Q: A phenylalanine on one of the target's helices meets a cluster of binder isoleucines at this site. The target is an HK97 gp10 family phage protein from Pseudomonadota, or possibly one domain of it.

Its sequence is: MSWSRSLDGFADQVEKDLTQRQKEIAVYALQQIIFGSPVDSGTFKGNHRVTVNGVTGEYSLSMQDANGQRTLLEGMQVIGSISQPFGTVTIQNSLPYSEALESGSSQQAPAGVYTVAFNSTVQRFGR

The starting 64-residue minibinder is: EEEEEEEEEDLPQLFIYIGPGYIQIMPADTPEEAERRFRANRREFRRNQLRSRRAFRRAKRRLR

Co-folded model of the target and the binder:
Amino acid sequence: MSWSRSLDGFADQVEKDLTQRQKEIAVYALQQIIFGSPVDSGTFKGNHRVTVNGVTGEYSLSMQDANGQRTLLEGMQVIGSISQPFGTVTIQNSLPYSEALESGSSQQAPAGVYTVAFNSTVQRFGR
Amino acid sequence: EEEEEEEEEDLPQLFIYIGPGYIQIMPADTPEEAERRFRANRREFRRNQLRSRRAFRRAKRRLR
Repeated sequence: MSWSRSLDGFADQVEKDLTQRQKEIAVYALQQIIFGSPVDSGTFKGNHRVTVNGVTGEYSLSMQDANGQRTLLEGMQVIGSISQPFGTVTIQNSLPYSEALESGSSQQAPAGVYTVAFNSTVQRFGR
Repeated sequence: EEEEEEEEEDLPQLFIYIGPGYIQIMPADTPEEAERRFRANRREFRRNQLRSRRAFRRAKRRLR
């Protein structure tokens, strides 16, 4: 039990491990959200946003992303830029009808997009 | 095998939370801290949703 280590080196290693784990979880959840979004809703797909240490109310009714690729790449760039482990990562959709869609207004996602993604993420990364 | 539970209490852990239309992944030292931060974030997110619904009603009158 008695070995000496640099406290700076030990703390830095813990922060790097947490940051990597946070990024893995965030990327997975983002993928589940985008690819679980209704196929016919390019506006819904295009309005998923990733933020660090904050939330946003921004959305655009004219933004379209039918296959979800631009939204995925943009979200992954935000996640990849995380350099500190103790921030909050938020994935959200601020469209005014997003709450209704999450409650099952679309037959393509009757249990809700974020709910399905959450359950899948917990199953993969939870105990 | 559960000795790791005692060690985990001394280190921050990652928590995942879901609200209506969002997921958050956050580090916290305890579940109680995570819950407090989650509740504060939910209040802010709800405020943004209400603002978004107001803007949508205005735009809908113009677009239709």

How do they fit together?

A: All structures and effects on binding here are computed, not measured. That phenylalanine is target F118, beside binder I16, I18 and I23. The binder's second strand pairs with the target strand around V89 and I91, and its second helix runs past target loops from V55 to P96.

Q: Each step mutates the parent sequence, the best so far. What does binder I18→L do to complex formation?

A: It is predicted to leave it unaffected. On the first strand, leucine touches target Y114, T115 and F118 just as its isomer does. I18 stays.

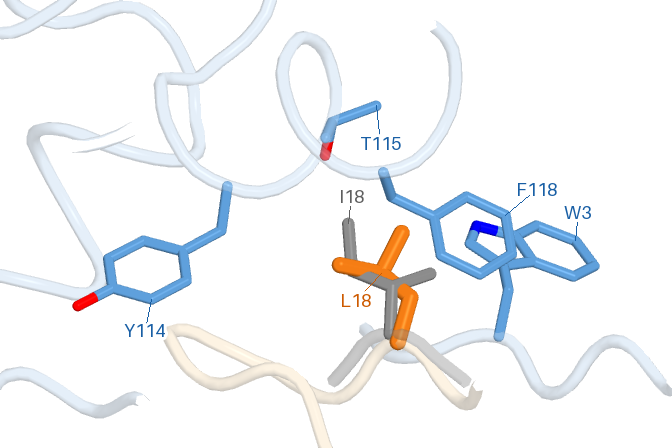
I18→L beside target Y114, T115 and F118, with the old side chain gray, the new one orange and target residues blue. Throughout, dashed lines are the polar contacts of just the one model drawn; a bond that most other predictions lack is treated as absent in the text.

Q: What happens to binding with Y22→G?

A: It probably stays level. This second-strand ring lies against target Q92, which glycine only grazes, and hydrogen bonds to target N93 and S94 disappear elsewhere. The contacts don't explain the tolerance. Y22 stays.

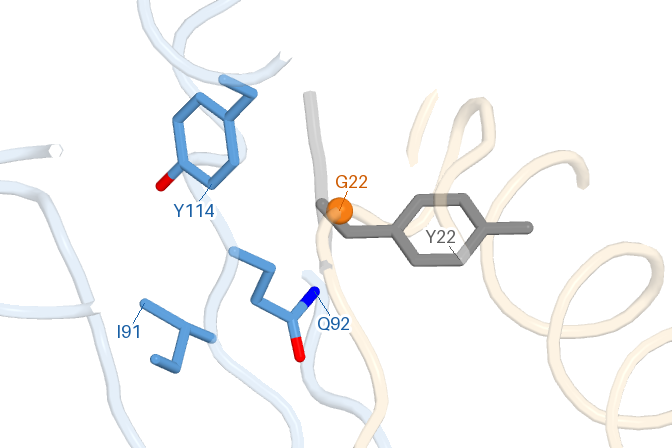
Y22→G near target I91, Q92 and Y114.

Q: Is P20→N a gain or a loss?

A: Seemingly neither, in the prediction. The loop proline hardly reaches target E99. Asparagine hydrogen-bonds to it, perhaps merely replacing water, and is not kept.

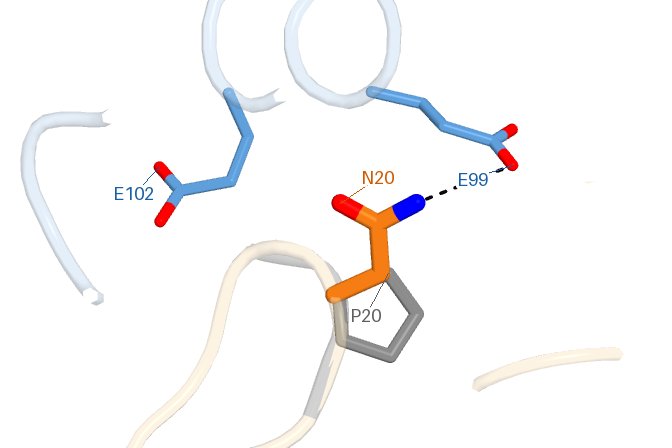
P20→N near target E99 and E102.

Q: How does P27→L affect complex formation?

A: It is predicted to be favoured. Proline, on the second strand, touches only target F86. Leucine also reaches target L18 and P85, and forms a backbone hydrogen bond with G87. Unlike proline it has a backbone NH, so it plausibly extends the strand pairing while covering more nonpolar surface. L27 joins the parent sequence.

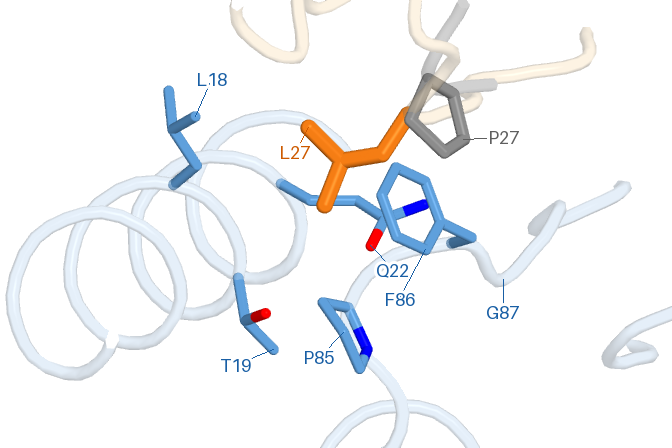
P27→L among target L18, P85, F86 and G87.

Q: What happens with Q49→M, on the second helix?

A: Binding probably stays level. Glutamine skims target S98 and E99, while methionine rests against S94 and P96, apparently for no benefit. Q49 stays.

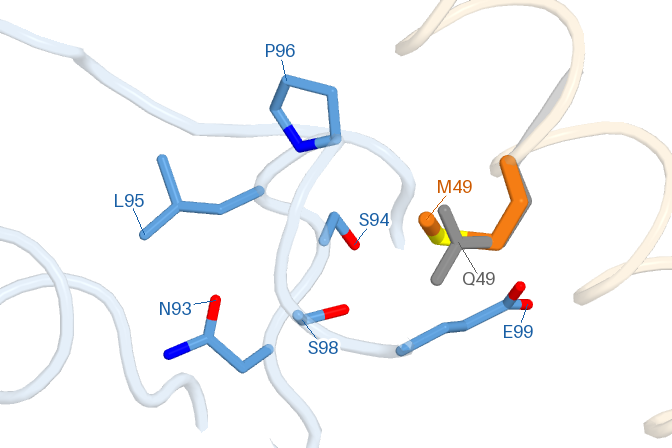
Q49→M near target S94, P96, S98 and E99.

Q: Gain or loss for R37→W?

A: A predicted loss. From the second helix, arginine hydrogen-bonds to the backbone of target F86, whereas tryptophan finds no lasting contact. A long, flexible donor seems to suit that backbone better than a rigid ring. R37 stays.

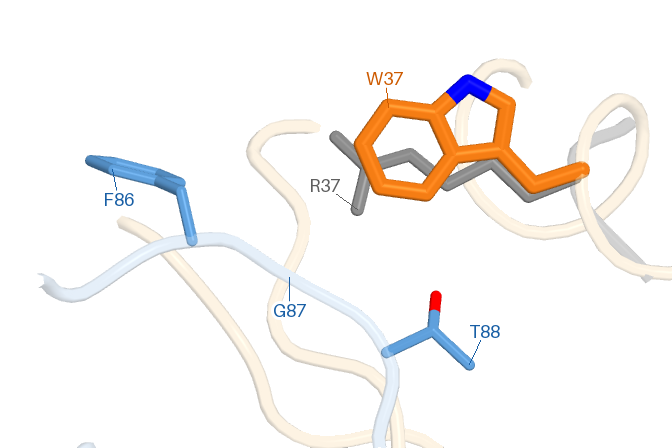
R37→W near target F86, G87 and T88.

Q: Predict the effect of F56→Y on complex formation.

A: No real change is expected. Either ring, late in the second helix, sits against target L61 and P96, and the hydroxyl finds no partner. F56 stays.

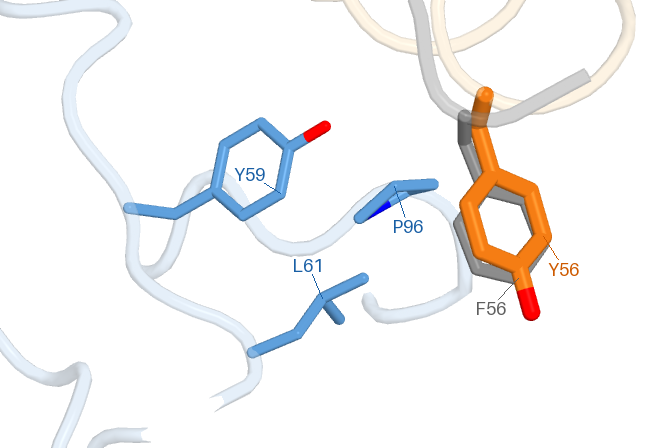
F56→Y beside target Y59, L61 and P96.

Q: What happens with I25→K/E44→W/R53→N?

A: Binding probably deteriorates sharply, and the binder can no longer be placed reliably. In the parent sequence, binder I25 pairs with target V89 and nestles against target I25 and A26. Binder E44 touches target V55, and binder R53 meets P96 and forms a salt bridge with E99. Burying lysine in a nonpolar spot is a likely problem, but no mutation is isolated. All are dropped.

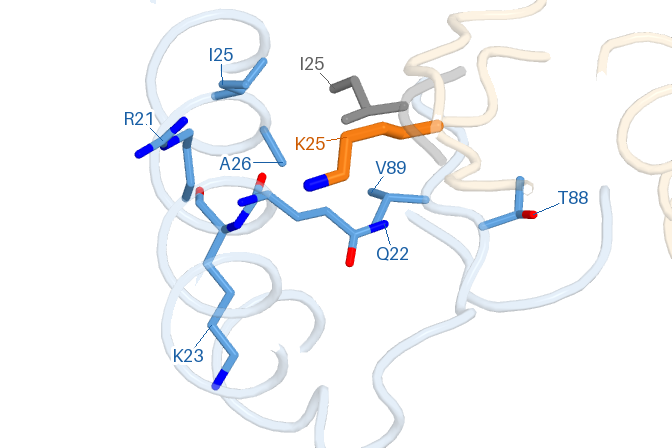
I25→K near target Q22, I25, A26 and V89, with the variant laid onto the earlier design's pose.

Q: Is S52→N a gain or a loss?

A: Seemingly a gain, as modelled. On the second helix, serine touches target Y59 and hydrogen-bonds to the backbone of S94. Asparagine also bonds to the backbone of G57, so its longer reach appears to bridge the target's loops. Binder Q49 gains a bond to target L95's backbone too. N52 is carried forward.

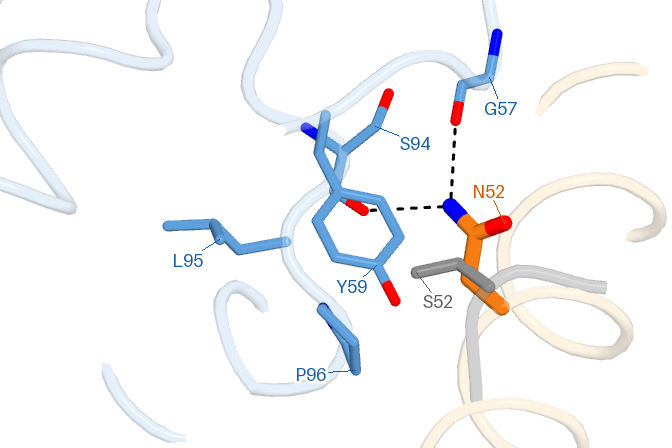
S52→N among target G57, Y59 and S94.

Q: What does Q49→K do to complex formation?

A: It is predicted to be disfavoured. Glutamine now touches target S94 and bonds to L95, and lysine trades both for a salt bridge with E99. Binder R53 already pairs with that glutamate, so another positive charge may be unwelcome. Q49 stays.

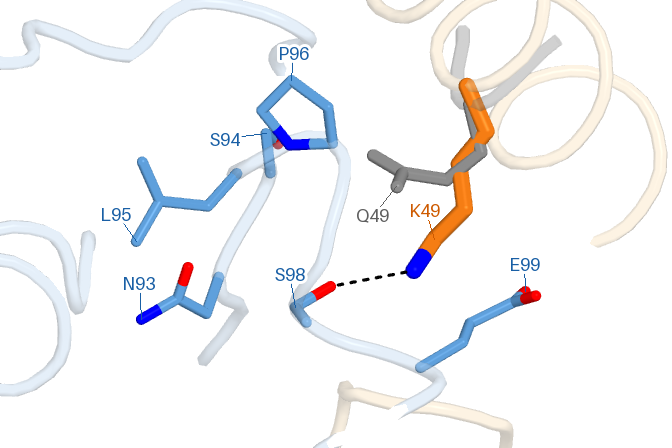
Q49→K near target S94, L95 and E99.

Q: What happens with N52→H?

A: Binding probably stays level. Histidine keeps the backbone bonds to target G57 and S94, which may matter more than its broader contact, extending to P96. N52 stays.

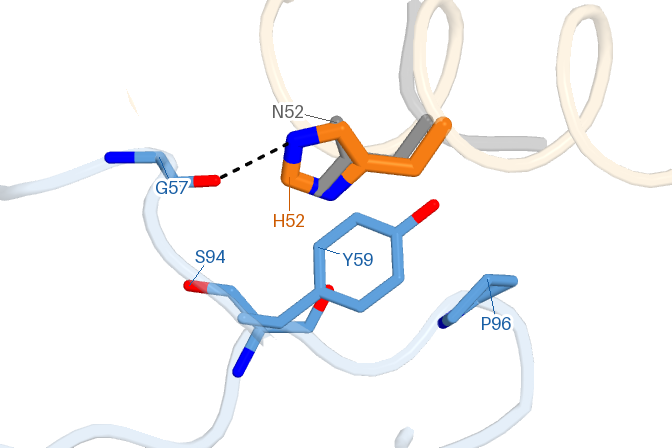
N52→H among target G57, Y59, S94 and P96.

Q: Gain or loss for L14→Q/I18→F/N52→F?

A: A large predicted loss. On the first strand, Q14 gives up leucine's contacts with target L18 and R21, while binder F18 still touches target T115 and F118. The F52 ring cannot bond to target G57 or S94, and binder L27 loses its pairing with G87. The blame cannot be divided, and none is kept.

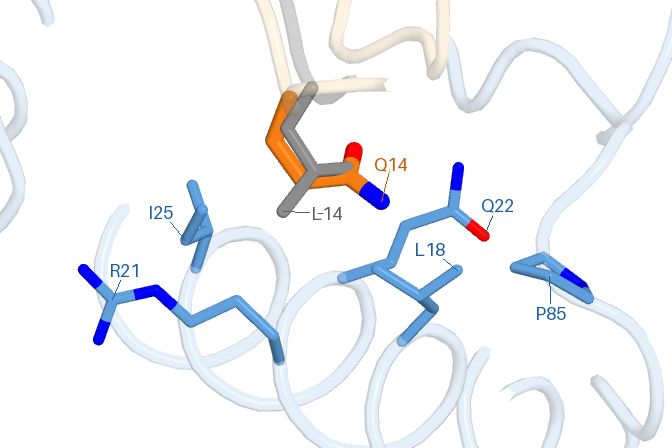
L14→Q near target L18, R21, Q22 and I25.

Q: How does G21→T/Q24→V/L63→Y affect complex formation?

A: It is predicted to be favoured. In the loop before the second strand, threonine keeps glycine's backbone pairing with target N93, adds hydrogen bonds to N93 and S98, and touches E99, E102 and Y114. V24 loses glutamine's bond to target T90, which binder N41 now bonds to instead. Position 63 has no stable target contact either way. T21 is the likeliest contributor, though it is not isolated. All three enter the parent sequence.

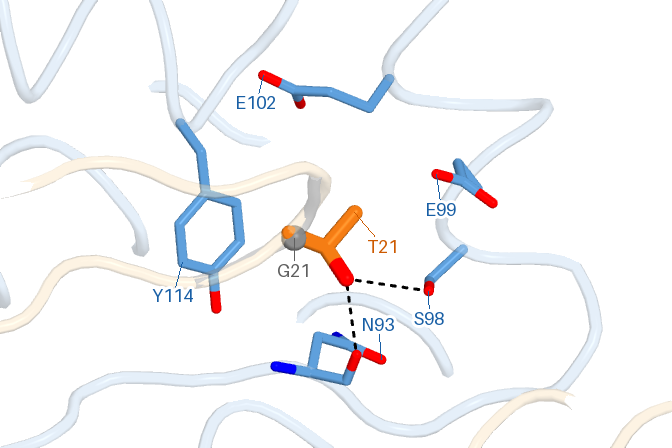
G21→T among target N93, S98, E99, E102 and Y114.

Q: What happens with N52→T?

A: Binding probably deteriorates. Threonine still touches target Y59 and P96 but loses the backbone bonds to G57 and S94. Like serine, it seems too short to span the loops as asparagine and histidine do. N52 stays.

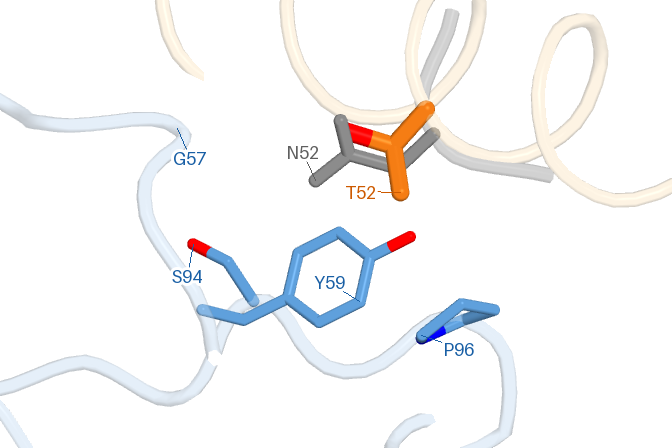
N52→T among target G57, Y59, S94 and P96.

Q: Is Q49→M a gain or a loss in this parent sequence?

A: Seemingly a wash, by prediction. Methionine gives up the bond to target L95 and lies against S94 and P96. That bond therefore looks replaceable, and losing it is unlikely to explain lysine's result alone. Q49 stays.

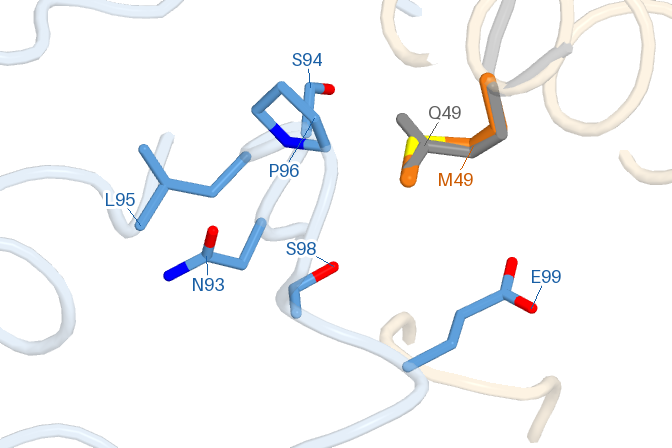
Q49→M near target S94, L95 and P96.

Q: What does E2→Q do to complex formation?

A: It is predicted to leave it unaffected. Neither residue, on the first helix, holds any contact with the target. E2 stays.

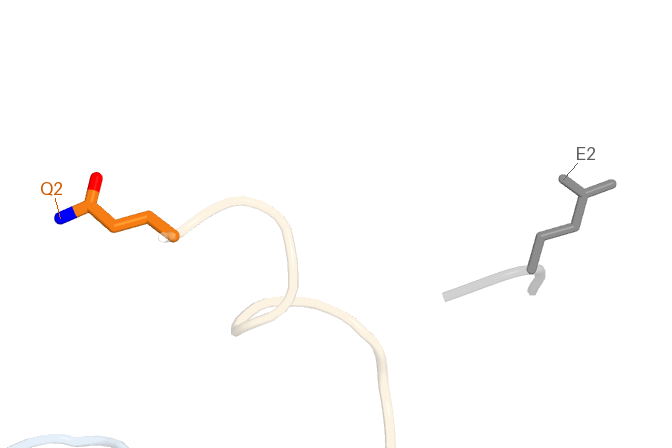
E2→Q, with the old binder laid onto the new pose and no target residue close enough to draw.

Q: What happens with I18→Q?

A: Binding probably stays level. Glutamine keeps the contacts with target T115 and F118 and hydrogen-bonds to T115, perhaps offsetting the cost of its polarity. It is not kept.

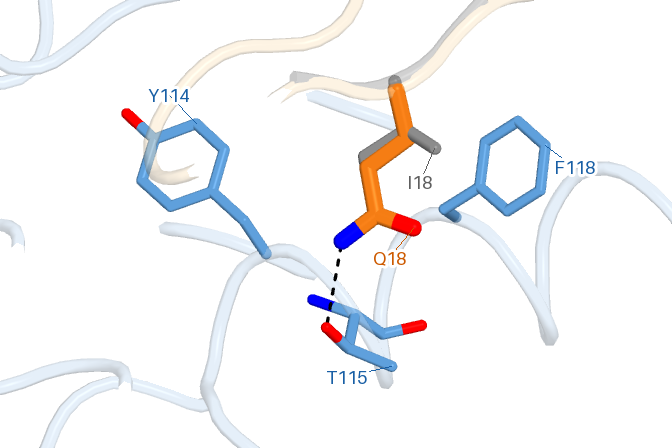
I18→Q beside target Y114, T115 and F118.

Q: Gain or loss for I18→M?

A: Neither is predicted. Methionine also touches target T115 and F118, suggesting that various medium-sized side chains fit here. I18 stays.

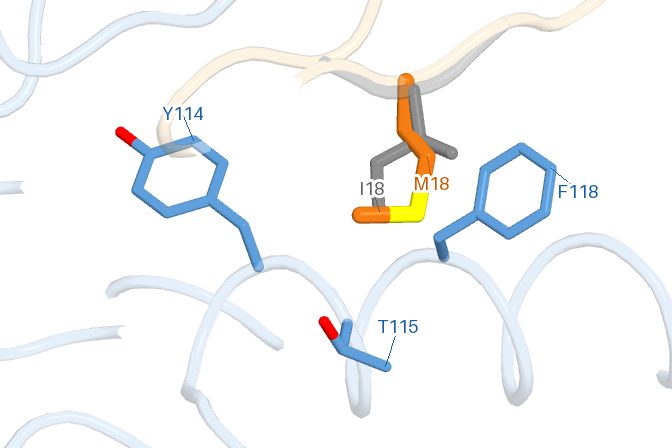
I18→M beside target Y114, T115 and F118.

Q: How does Y22→M affect complex formation?

A: No real change is expected. Methionine replaces the ring against target Q92. As with glycine, the side chain seems to matter little, and Y22 stays.

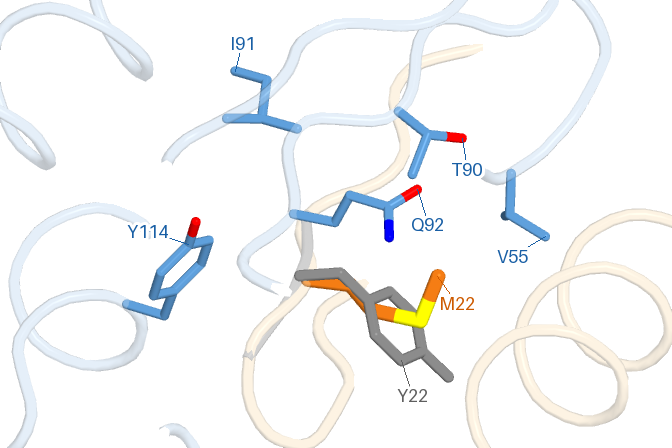
Y22→M near target T90, I91 and Q92.

Q: Which design comes out best?

A: The one carrying G21→T/Q24→V/P27→L/S52→N/L63→Y. It is predicted to bind far better than the start, with a confidently modelled interface.

Its sequence is: EEEEEEEEEDLPQLFIYIGPTYIVIMLADTPEEAERRFRANRREFRRNQLRNRRAFRRAKRRYR

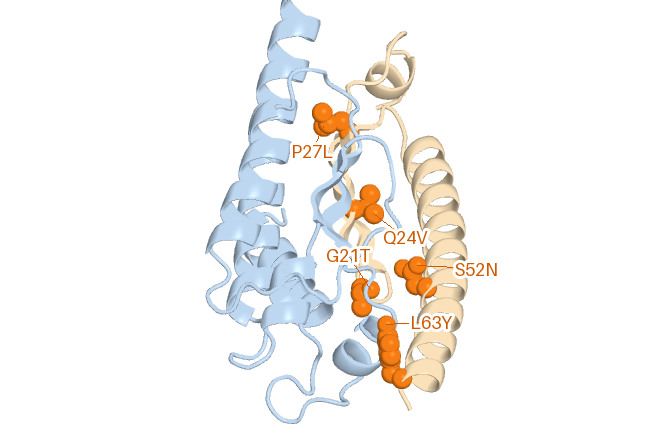
The final complex, with the target pale blue, the binder pale orange and side chains that differ from the start as orange spheres.

Q: What does this target want from a binder?

A: The predictions favour a strand paired along target G87, V89, I91 and N93, flanked by nonpolar side chains. Binder I16 and I23 cover target F118, binder I25 meets target I25 and A26, and binder L14 and L27 meet target L18. Leucine beats proline at 27, supplying both bulk and a backbone NH. Threonine at 21 suits the polar patch around target S98, though its benefit appears only alongside other mutations.

On the binder's helix, they favour arginine at 37 for the backbone of target F86, asparagine or histidine at 52 to bridge G57 and S94, and an aromatic ring at 56 against L61 and P96. Binder positions 18 and 22 tolerate varied side chains.

They disfavour tryptophan at 37, lysine at 49 and short side chains at 52. Charge at 25, polarity at 14 and phenylalanine at 52 are suspect, but only from combined mutations. An added hydrogen bond or salt bridge to target E99 does not by itself improve predicted binding.